How does an antibody grip a surface where greasy side chains lie right beside charged ones? This site, on a DUF167 domain-containing protein from Pirellulaceae, mixes both along its strands and loops, and burying a charge without a partner is costly.

Target sequence: MIEVAVHAKPGASKNVVGGTHDGRLQVRVTAPADKGKANAAIRKVLGKALSIPPSSIELISGATSRQKRFAIDADAQTADRIQNELQRLMTSG

Starting antibody Fv: VH: EVQLVESGGGLVQPGGSLRLSCAASGYTSLDYSSHWVRQAPGKGLEWIGGINLYDGETIFSPKFKGRFTISADTSKNTAYLQMNSLRAEDTAVYYCARVVEYHAFQYWGQGTLVTVSS VL: DIQMTQSPSSLSASVGDRVTITCRASSSYNSNFLHWYQQKPGKAPKLLIYSVSNLQSGVPSRFSGSRSGTDFTLTISSLQPEDFATYYCQQYQIGPKQFTFGQGTKVEIK

Computed backbone of the complex, before any changes:
């Protein structure tokens, strides 16, 4: 199980995962700041960026905050790949 | 300080229906999910289901799906458990509880007793 | 579905004893959403430890949690009079979105 700290930017012009804000992976989504809509969009965008199903990603804190934390359900074989992808995404900027 | 108060428990006949309420005070964030957990006399804790307050999504233990429903009125900071087709084995103390983070039940009410008996 | 089996179902102990309670998952379990609760008679459960080993605010440091594979352990290093209660583990699994409690362990005065 992997945890990722996210800085969310709802209402953006496009969906983008990458860069860092205050030590958090930056995630922009076009979905509005309406809490459930942005959270669902973030799971989809992260799933696409990490090549994992959105159902393996769950919000664990910050449902109504821009500072969010997600858990990713991953076996040992995929955990190293996901950690490497997250590191690359955080340095893309 | 978050406080949860259950109400609506009581004596009901088999086949009857009952609606429980869980009113929250002291904190009004929609970050929480609201859950129902029951405990039959002398028995352990049993999760029934829950509702995410920020989007209204519900989840249920397969055991209770179809007989029980969960709803919330966030303007009143209140969650509800509607119980239908009640049986003697549904006799229990019913707790409401809130998940804040990590899918742990951080806040609990004191419980309301439901007795299903002829 | 993941089932959680607690052992022992009950135990008798004296003040000052070290107490260990185990919660075992029924199959491979790769989640850290495993939590411990204390319940005294006539009272609601109280969260003690969340996510395996994190002490909830206000909980004494004599309580600790650990994991080895699918075995999760609650330890009370030196049992106090107020610790005589029933203890429950609870898991959550991503995917199924299911919450499951162990059967409970009653800790009684010897």
């Amino acid at each position: 199980m992997i945890e990722v700290a996210v800085h969310a930017k709802p209402g953006a012009s496009k969906n983008v995962v990458g860069g860092t804000h205050d030590g958090r992976l930056q995630v922009r989504v076009t979905a509005p700041a309406d809490k459930g809509k942005a959270n669902a969009a973030i799971r989809k965008v992260l799933g696409k960026a990490l090549s994992i199903p959105p159902s393996s990603i769950e919000l664990i804190s910050g449902a109504t905050s821009r500072q969010k934390r997600f858990a990713i359900d991953a076996d040992a074989q995929t955990a190293d790949r996901i950690q490497n992808e997250l590191q690359r995404l955080m340095t893309s900027g | 300080e978050v406080q949860l108060v259950e109400s609506g428990g009581g004596l009901v006949q088999p086949g009857g229906s009952l609606r429980l309420s869980c009113a929250a005070s002291g904190y009004t964030s929609l970050d929480y999910s609201s859950h129902w957990v029951r405990q039959a006399p002398g028995k352990g804790l049993e999760w029934i289901g829950g509702i995410n307050l920020y989007d209204g999504e519900t989840i249920f233990s397969p055991k209770f799906k179809g007989r029980f429903t969960i709803s919330a009125d966030t303007s009143k900071n209140t969650a509800y458990l509607q119980m239908n087709s009640l049986r003697a084995e549904d006799t229990a103390v019913y707790y409401c509880a809130r998940v804040v983070e990590y899918h742990a039940f951080q806040y609990w009410g004191q419980g309301t007793l439901v007795t299903v008996s002829s | 579905d993941i089932q959680m089996t607690q052992s022992p179902s009950s135990l008798s102990a004296s003040v000052g004893d070290r107490v260990t309670i185990t919660c075992r998952a029924s199959s491979s379990y790769n989640s850290n959403f495993l939590h411990w609760y204390q319940q005294k008679p006539g009272k609601a459960p109280k969260l003690l430890i969340y996510s395996v080993s994190n002490l909830q605010s206000g909980v004494p440091s004599r309580f600790s949690g650990s994991r080895s594979g699918t075995d999760f352990t609650l330890t009370i290093s030196s049992l106090q009079p107020e610790d005589f209660a029933t203890y429950y583990c609870q898991q959550y699994q991503i995917g199924p979105k299911q919450f499951t409690f162990g059967q409970g362990t009653k800790v009684e005065i010897k």

Residues are numbered sequentially along each chain. All structures and outcomes here are computed predictions about the interface, not measurements. Each variant is compared with the reference, the best design so far.

Problem: Imagine aspartate in place of light-chain Gly95, which has no steady target contact, and histidine in place of light-chain Lys97, which grazes target Glu58. How would affinity compare?

Solution: Predicted affinity is far lower, so the reference stays. No reliable binding arrangement emerges, and neither mutation can be blamed alone.

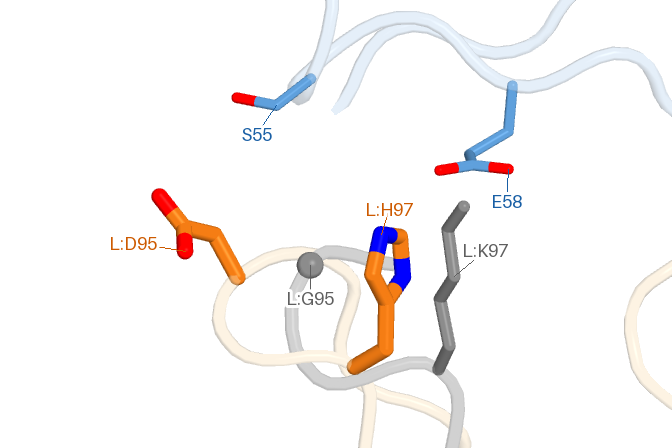
Light-chain Asp95 and His97 near target Ser55 and Glu58, with old side chains gray, new ones orange and target residues blue. In every panel, a dashed line is a polar contact in that particular model; the description keeps to bonds found in a majority of the models.

Problem: Heavy-chain Tyr102, in CDR-H3, rests against target Ile60, and their backbones share a hydrogen bond. Glutamine in its place: good idea or bad?

Solution: Bad idea; predicted binding drops sharply, and the complex cannot be modelled with confidence. Glutamine offers the same backbone, so the missing ring probably matters.

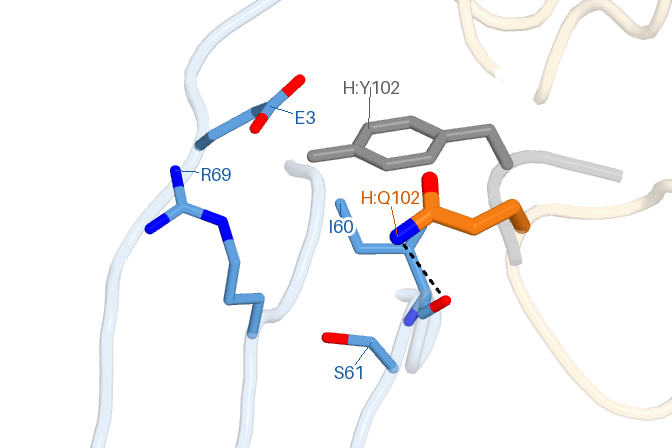
Glutamine in place of heavy-chain Tyr102, with target Glu3, Ile60, Ser61 and Arg69.

Problem: Evaluate lysine in place of light-chain Ile94, a CDR-L3 residue nestled among target Ser56, Glu58, Ala71 and Asp73. Better, worse or equivalent?

Solution: A far worse predicted binder, with no dependable placement. Despite the nearby acids, this spot seems to suit a branched hydrophobic side chain over a flexible, charged one.

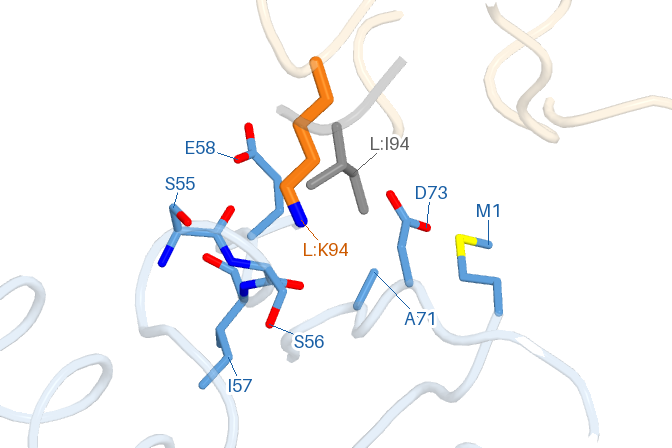
Lysine in place of light-chain Ile94, with target Ser56, Glu58, Ala71 and Asp73.

Problem: Light-chain Tyr92 leans on target Glu58 and hydrogen-bonds to it. Aspartate in its place would impair recognition. True?

Solution: True; predicted recognition suffers badly, and the starting design remains the reference. There is no trustworthy structure to inspect, but repulsion between the two carboxylates is plausible.

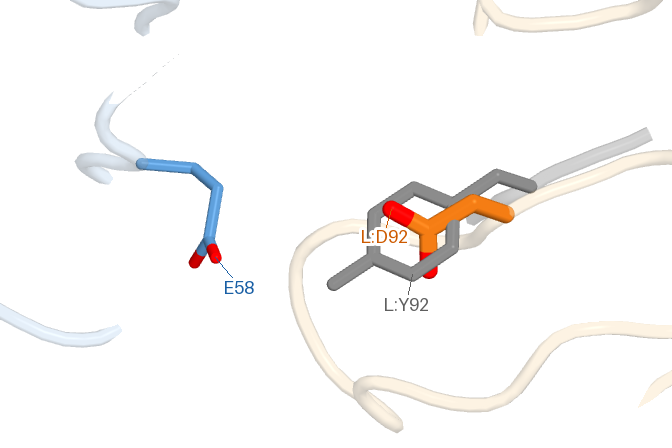
Aspartate in place of light-chain Tyr92, with target Glu58.

Problem: Imagine only arginine in place of light-chain Gly95, which lacks a steady partner. How would affinity compare?

Solution: Predicted affinity is higher, and this variant becomes the reference. Arginine lies against target Ser55 and Ser56, forms a salt bridge with target Asp73 and hydrogen-bonds to its backbone. Reach and charge probably explain the gain, although heavy-chain His103 trades its hydrogen bond to target Glu58 for packing.

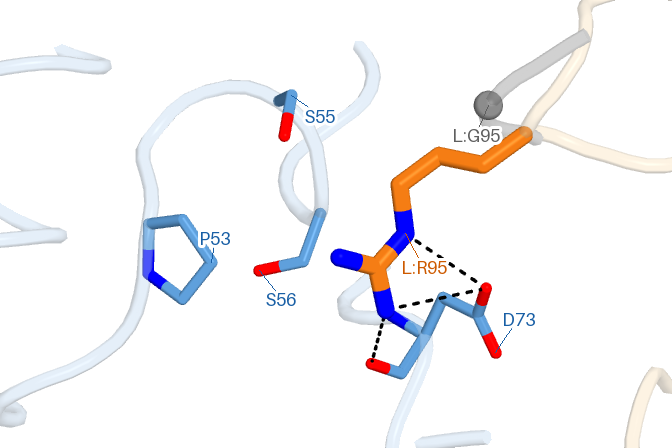
Arginine in place of light-chain Gly95, with target Ser55, Ser56 and Asp73.

Problem: Take phenylalanine in place of heavy-chain His103, which presses on target Glu58, plus arginine in place of light-chain Lys97, which brushes it. Good idea or bad?

Solution: Good idea; predicted affinity rises, and both mutations carry forward. Both new side chains contact target Glu58, and phenylalanine also reaches target Ile60. Fuller packing may be responsible, but their contributions cannot be separated.

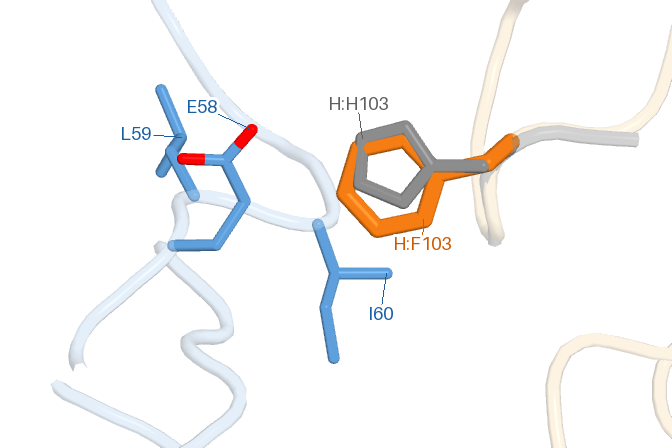
Phenylalanine in place of heavy-chain His103, with target Glu58, Leu59 and Ile60.

Problem: Evaluate tyrosine in place of light-chain Phe33, the CDR-L1 ring covering target Met1, Ile60 and Ala71. Better, worse or equivalent?

Solution: A worse predicted binder. Tyrosine keeps that packing and adds a hydrogen bond to target Glu3, so the contacts do not explain the loss. Perhaps partly burying the hydroxyl costs more than the bond repays.

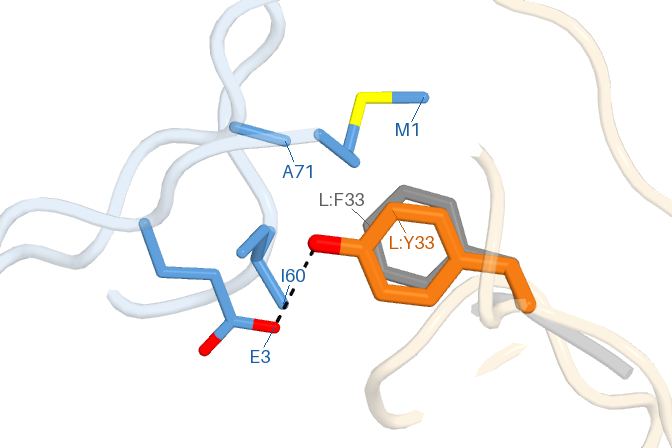
Tyrosine in place of light-chain Phe33, with target Met1, Glu3, Ile60 and Ala71.

Problem: Light-chain Arg95 touches target Ser55 and Ser56 and pairs with target Asp73. Serine in its place would impair recognition. True?

Solution: True; modelled recognition weakens. Serine scarcely reaches target Asp73, and light-chain Ile94 loses contact with target Ala71. A short, neutral side chain apparently cannot stand in for arginine.

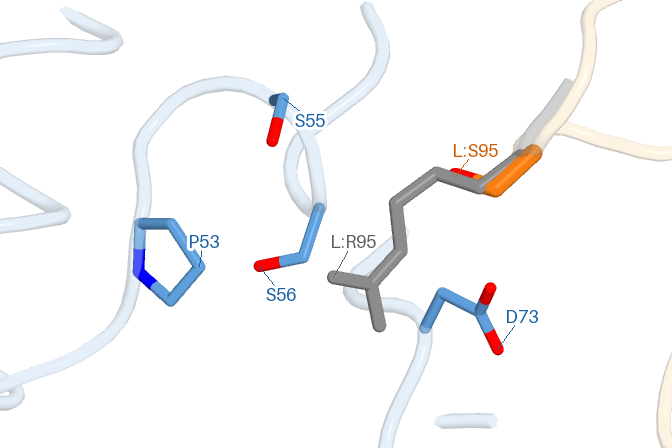
Serine in place of light-chain Arg95, with target Ser55, Ser56 and Asp73.

Problem: Imagine isoleucine in place of heavy-chain Glu101, which sits against target Ser61, and glutamate in place of light-chain Asn30, which skims target Met1, Asp73 and Ala74. How would affinity compare?

Solution: Predicted affinity is far lower. Isoleucine still touches target Ser61, while the new glutamate meets target Asp75 and makes a backbone hydrogen bond with target Met1. Heavy-chain Tyr54 and Tyr102 even gain hydrogen bonds. The contacts give no clear explanation; crowding acids together may hurt, but either mutation could be responsible.

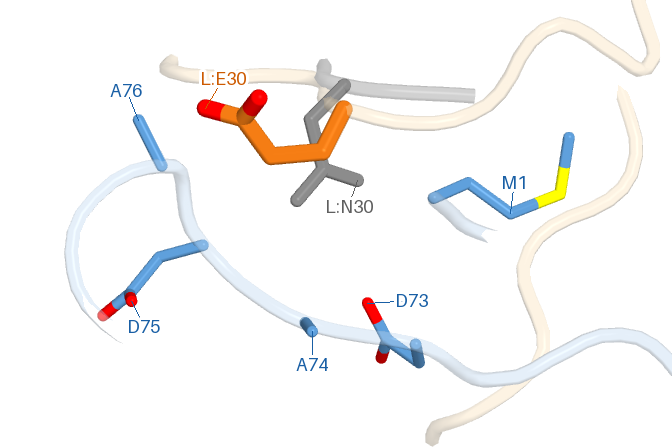
Glutamate in place of light-chain Asn30, with target Met1, Asp73, Ala74 and Asp75.

Problem: Light-chain Phe33 covers target Met1, Ile60 and Ala71, and light-chain Arg97 rests on target Glu58. Tyrosine in place of each: good idea or bad?

Solution: Bad idea; predicted binding falls steeply, leaving no convincing complex. Light-chain Tyr33 alone costs less, which suggests that replacing the arginine adds harm in this pairing.

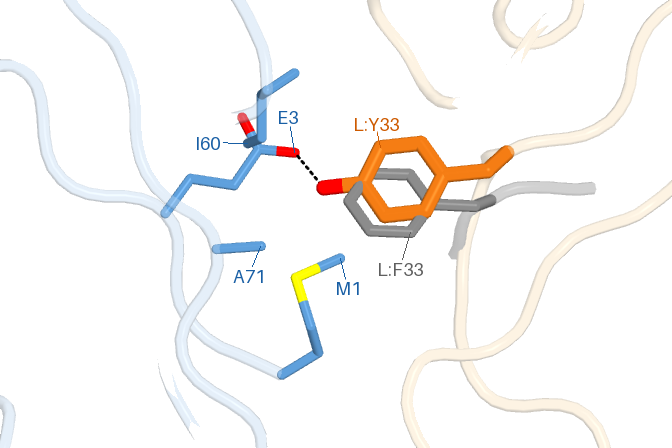
Tyrosine in place of light-chain Phe33, with target Met1, Glu3, Ile60 and Ala71.

Problem: Evaluate alanine in place of heavy-chain Asn52, a CDR-H2 residue without consistent target contact. Better, worse or equivalent?

Solution: About equivalent in predicted binding, so the reference keeps asparagine. Alanine finds no steady partner either, which probably explains the indifference.

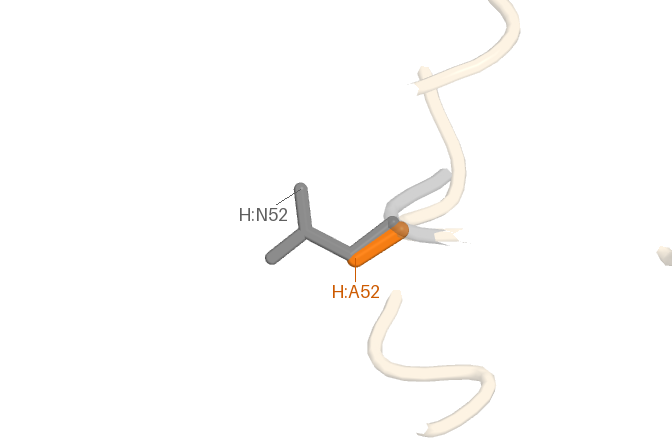
Alanine in place of heavy-chain Asn52, with no target residue close enough to draw.

Problem: Asparagine in place of light-chain Arg95, which lies along target Ser55 and Ser56 and bridges to target Asp73, would impair recognition. True?

Solution: True; predicted recognition declines. Asparagine hydrogen-bonds to target Asp73 but loses the packing and salt bridge. As with serine, polarity seems insufficient without length and charge.

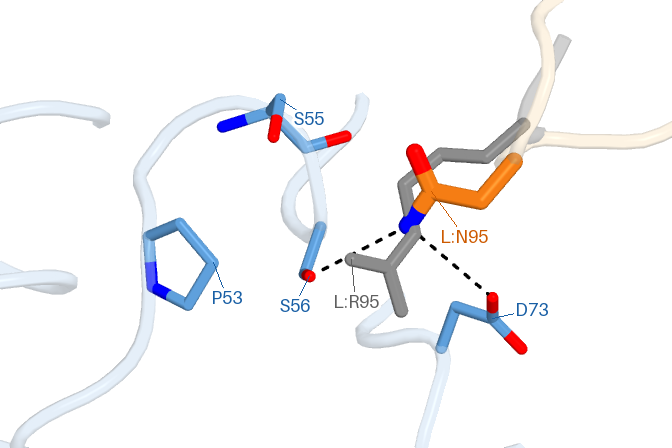
Asparagine in place of light-chain Arg95, with target Ser55, Ser56 and Asp73.

Problem: Imagine lysine in place of heavy-chain Tyr102, which now lies against target Ile60 and Arg69. How would affinity compare?

Solution: Predicted affinity is far lower, despite new contacts elsewhere. Lysine forms a salt bridge with target Glu3 but gives up the packing and approaches the like charge of target Arg69. Since neutral glutamine also fares badly, losing the ring is the likely common cause.

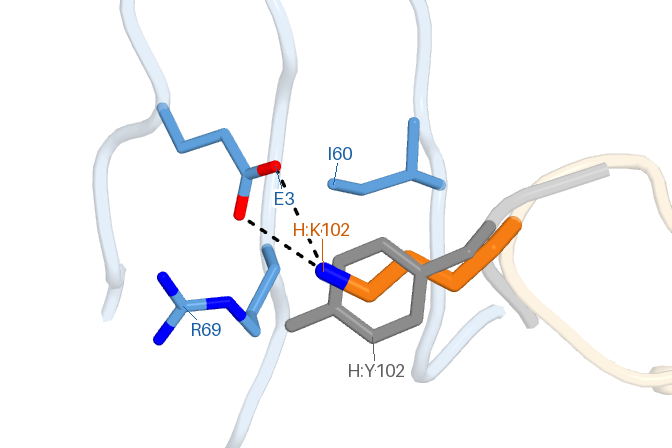
Lysine in place of heavy-chain Tyr102, with target Glu3, Ile60 and Arg69.

Problem: Light-chain Tyr92 only grazes target Glu58 in the current reference. Arginine in its place: good idea or bad?

Solution: Good idea; predicted affinity rises, making this the reference. Arginine forms a salt bridge with target Glu58. Heavy-chain Glu101 and Tyr102 gain contacts with target Ser61, while light-chain Arg95 loses its hydrogen bond to the target backbone. Charge pairing would explain both this gain and aspartate's poor showing here.

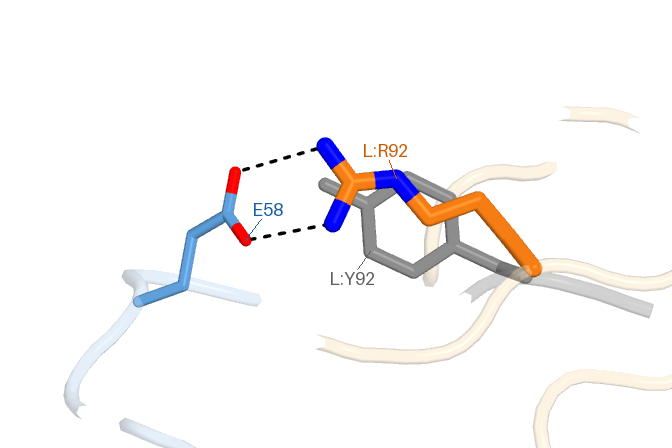
Arginine in place of light-chain Tyr92, with target Glu58.

Problem: Evaluate tyrosine in place of light-chain Arg92, the salt-bridge partner of target Glu58, with valine in place of light-chain Ile94, which touches target Ser56, Glu58, Ala71 and Asp73. Better, worse or equivalent?

Solution: A far worse predicted binder. Tyrosine exchanges the salt bridge for a hydrogen bond and packing, and valine misses target Ser56 and Ala71. Heavy-chain Tyr54 and Glu101 also lose interactions. The drop exceeds arginine's earlier gain, suggesting that the smaller valine adds a cost.

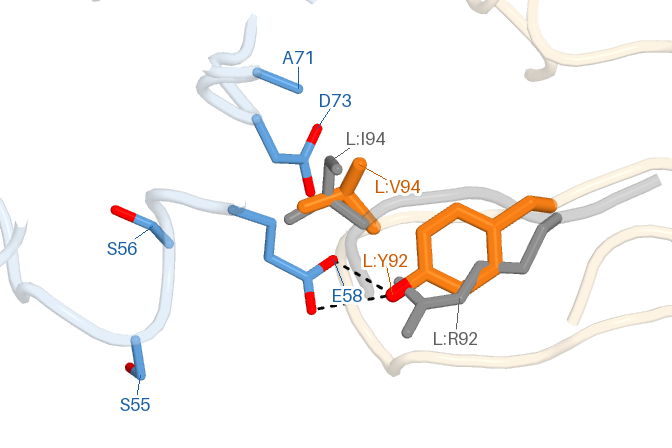
Light-chain Tyr92 and Val94 in place of arginine and isoleucine, with target Ser56, Glu58, Ala71 and Asp73.

The best design overall carries heavy-chain Phe103 and light-chain Arg92, Arg95 and Arg97. It has a confidently modelled interface and is predicted to bind far better than the start.

Final sequence: VH: EVQLVESGGGLVQPGGSLRLSCAASGYTSLDYSSHWVRQAPGKGLEWIGGINLYDGETIFSPKFKGRFTISADTSKNTAYLQMNSLRAEDTAVYYCARVVEYFAFQYWGQGTLVTVSS VL: DIQMTQSPSSLSASVGDRVTITCRASSSYNSNFLHWYQQKPGKAPKLLIYSVSNLQSGVPSRFSGSRSGTDFTLTISSLQPEDFATYYCQQRQIRPRQFTFGQGTKVEIK

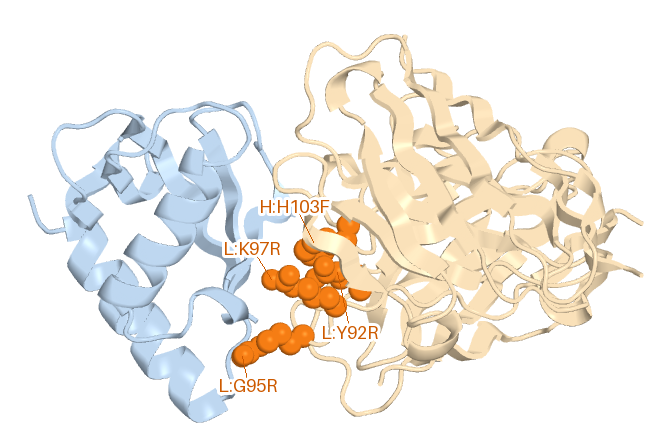
The final complex, with the target pale blue, the binder pale orange and side chains that differ from the start as orange spheres.

The predictions favor long, positive side chains facing the target's acids: light-chain Arg92 for Glu58 and light-chain Arg95 for Asp73. Between them, they favor the branched hydrophobic bulk of light-chain Ile94. Around target Ile60 they favor aromatic rings, namely light-chain Phe33 and heavy-chain Tyr102, whose backbone also bonds to that strand. Heavy-chain Phe103 joins this cluster, though its benefit is seen only alongside light-chain Arg97. Heavy-chain Glu101 and Tyr54 extend the modelled interface to target Ser61 and Ala63.

The predictions disfavor an acid at light-chain position 92, short neutral residues at 95, a ring hydroxyl at 33, and lysine in place of light-chain Ile94 or heavy-chain Tyr102. Positive charge appears to help where it reaches a target acid without sacrificing close packing.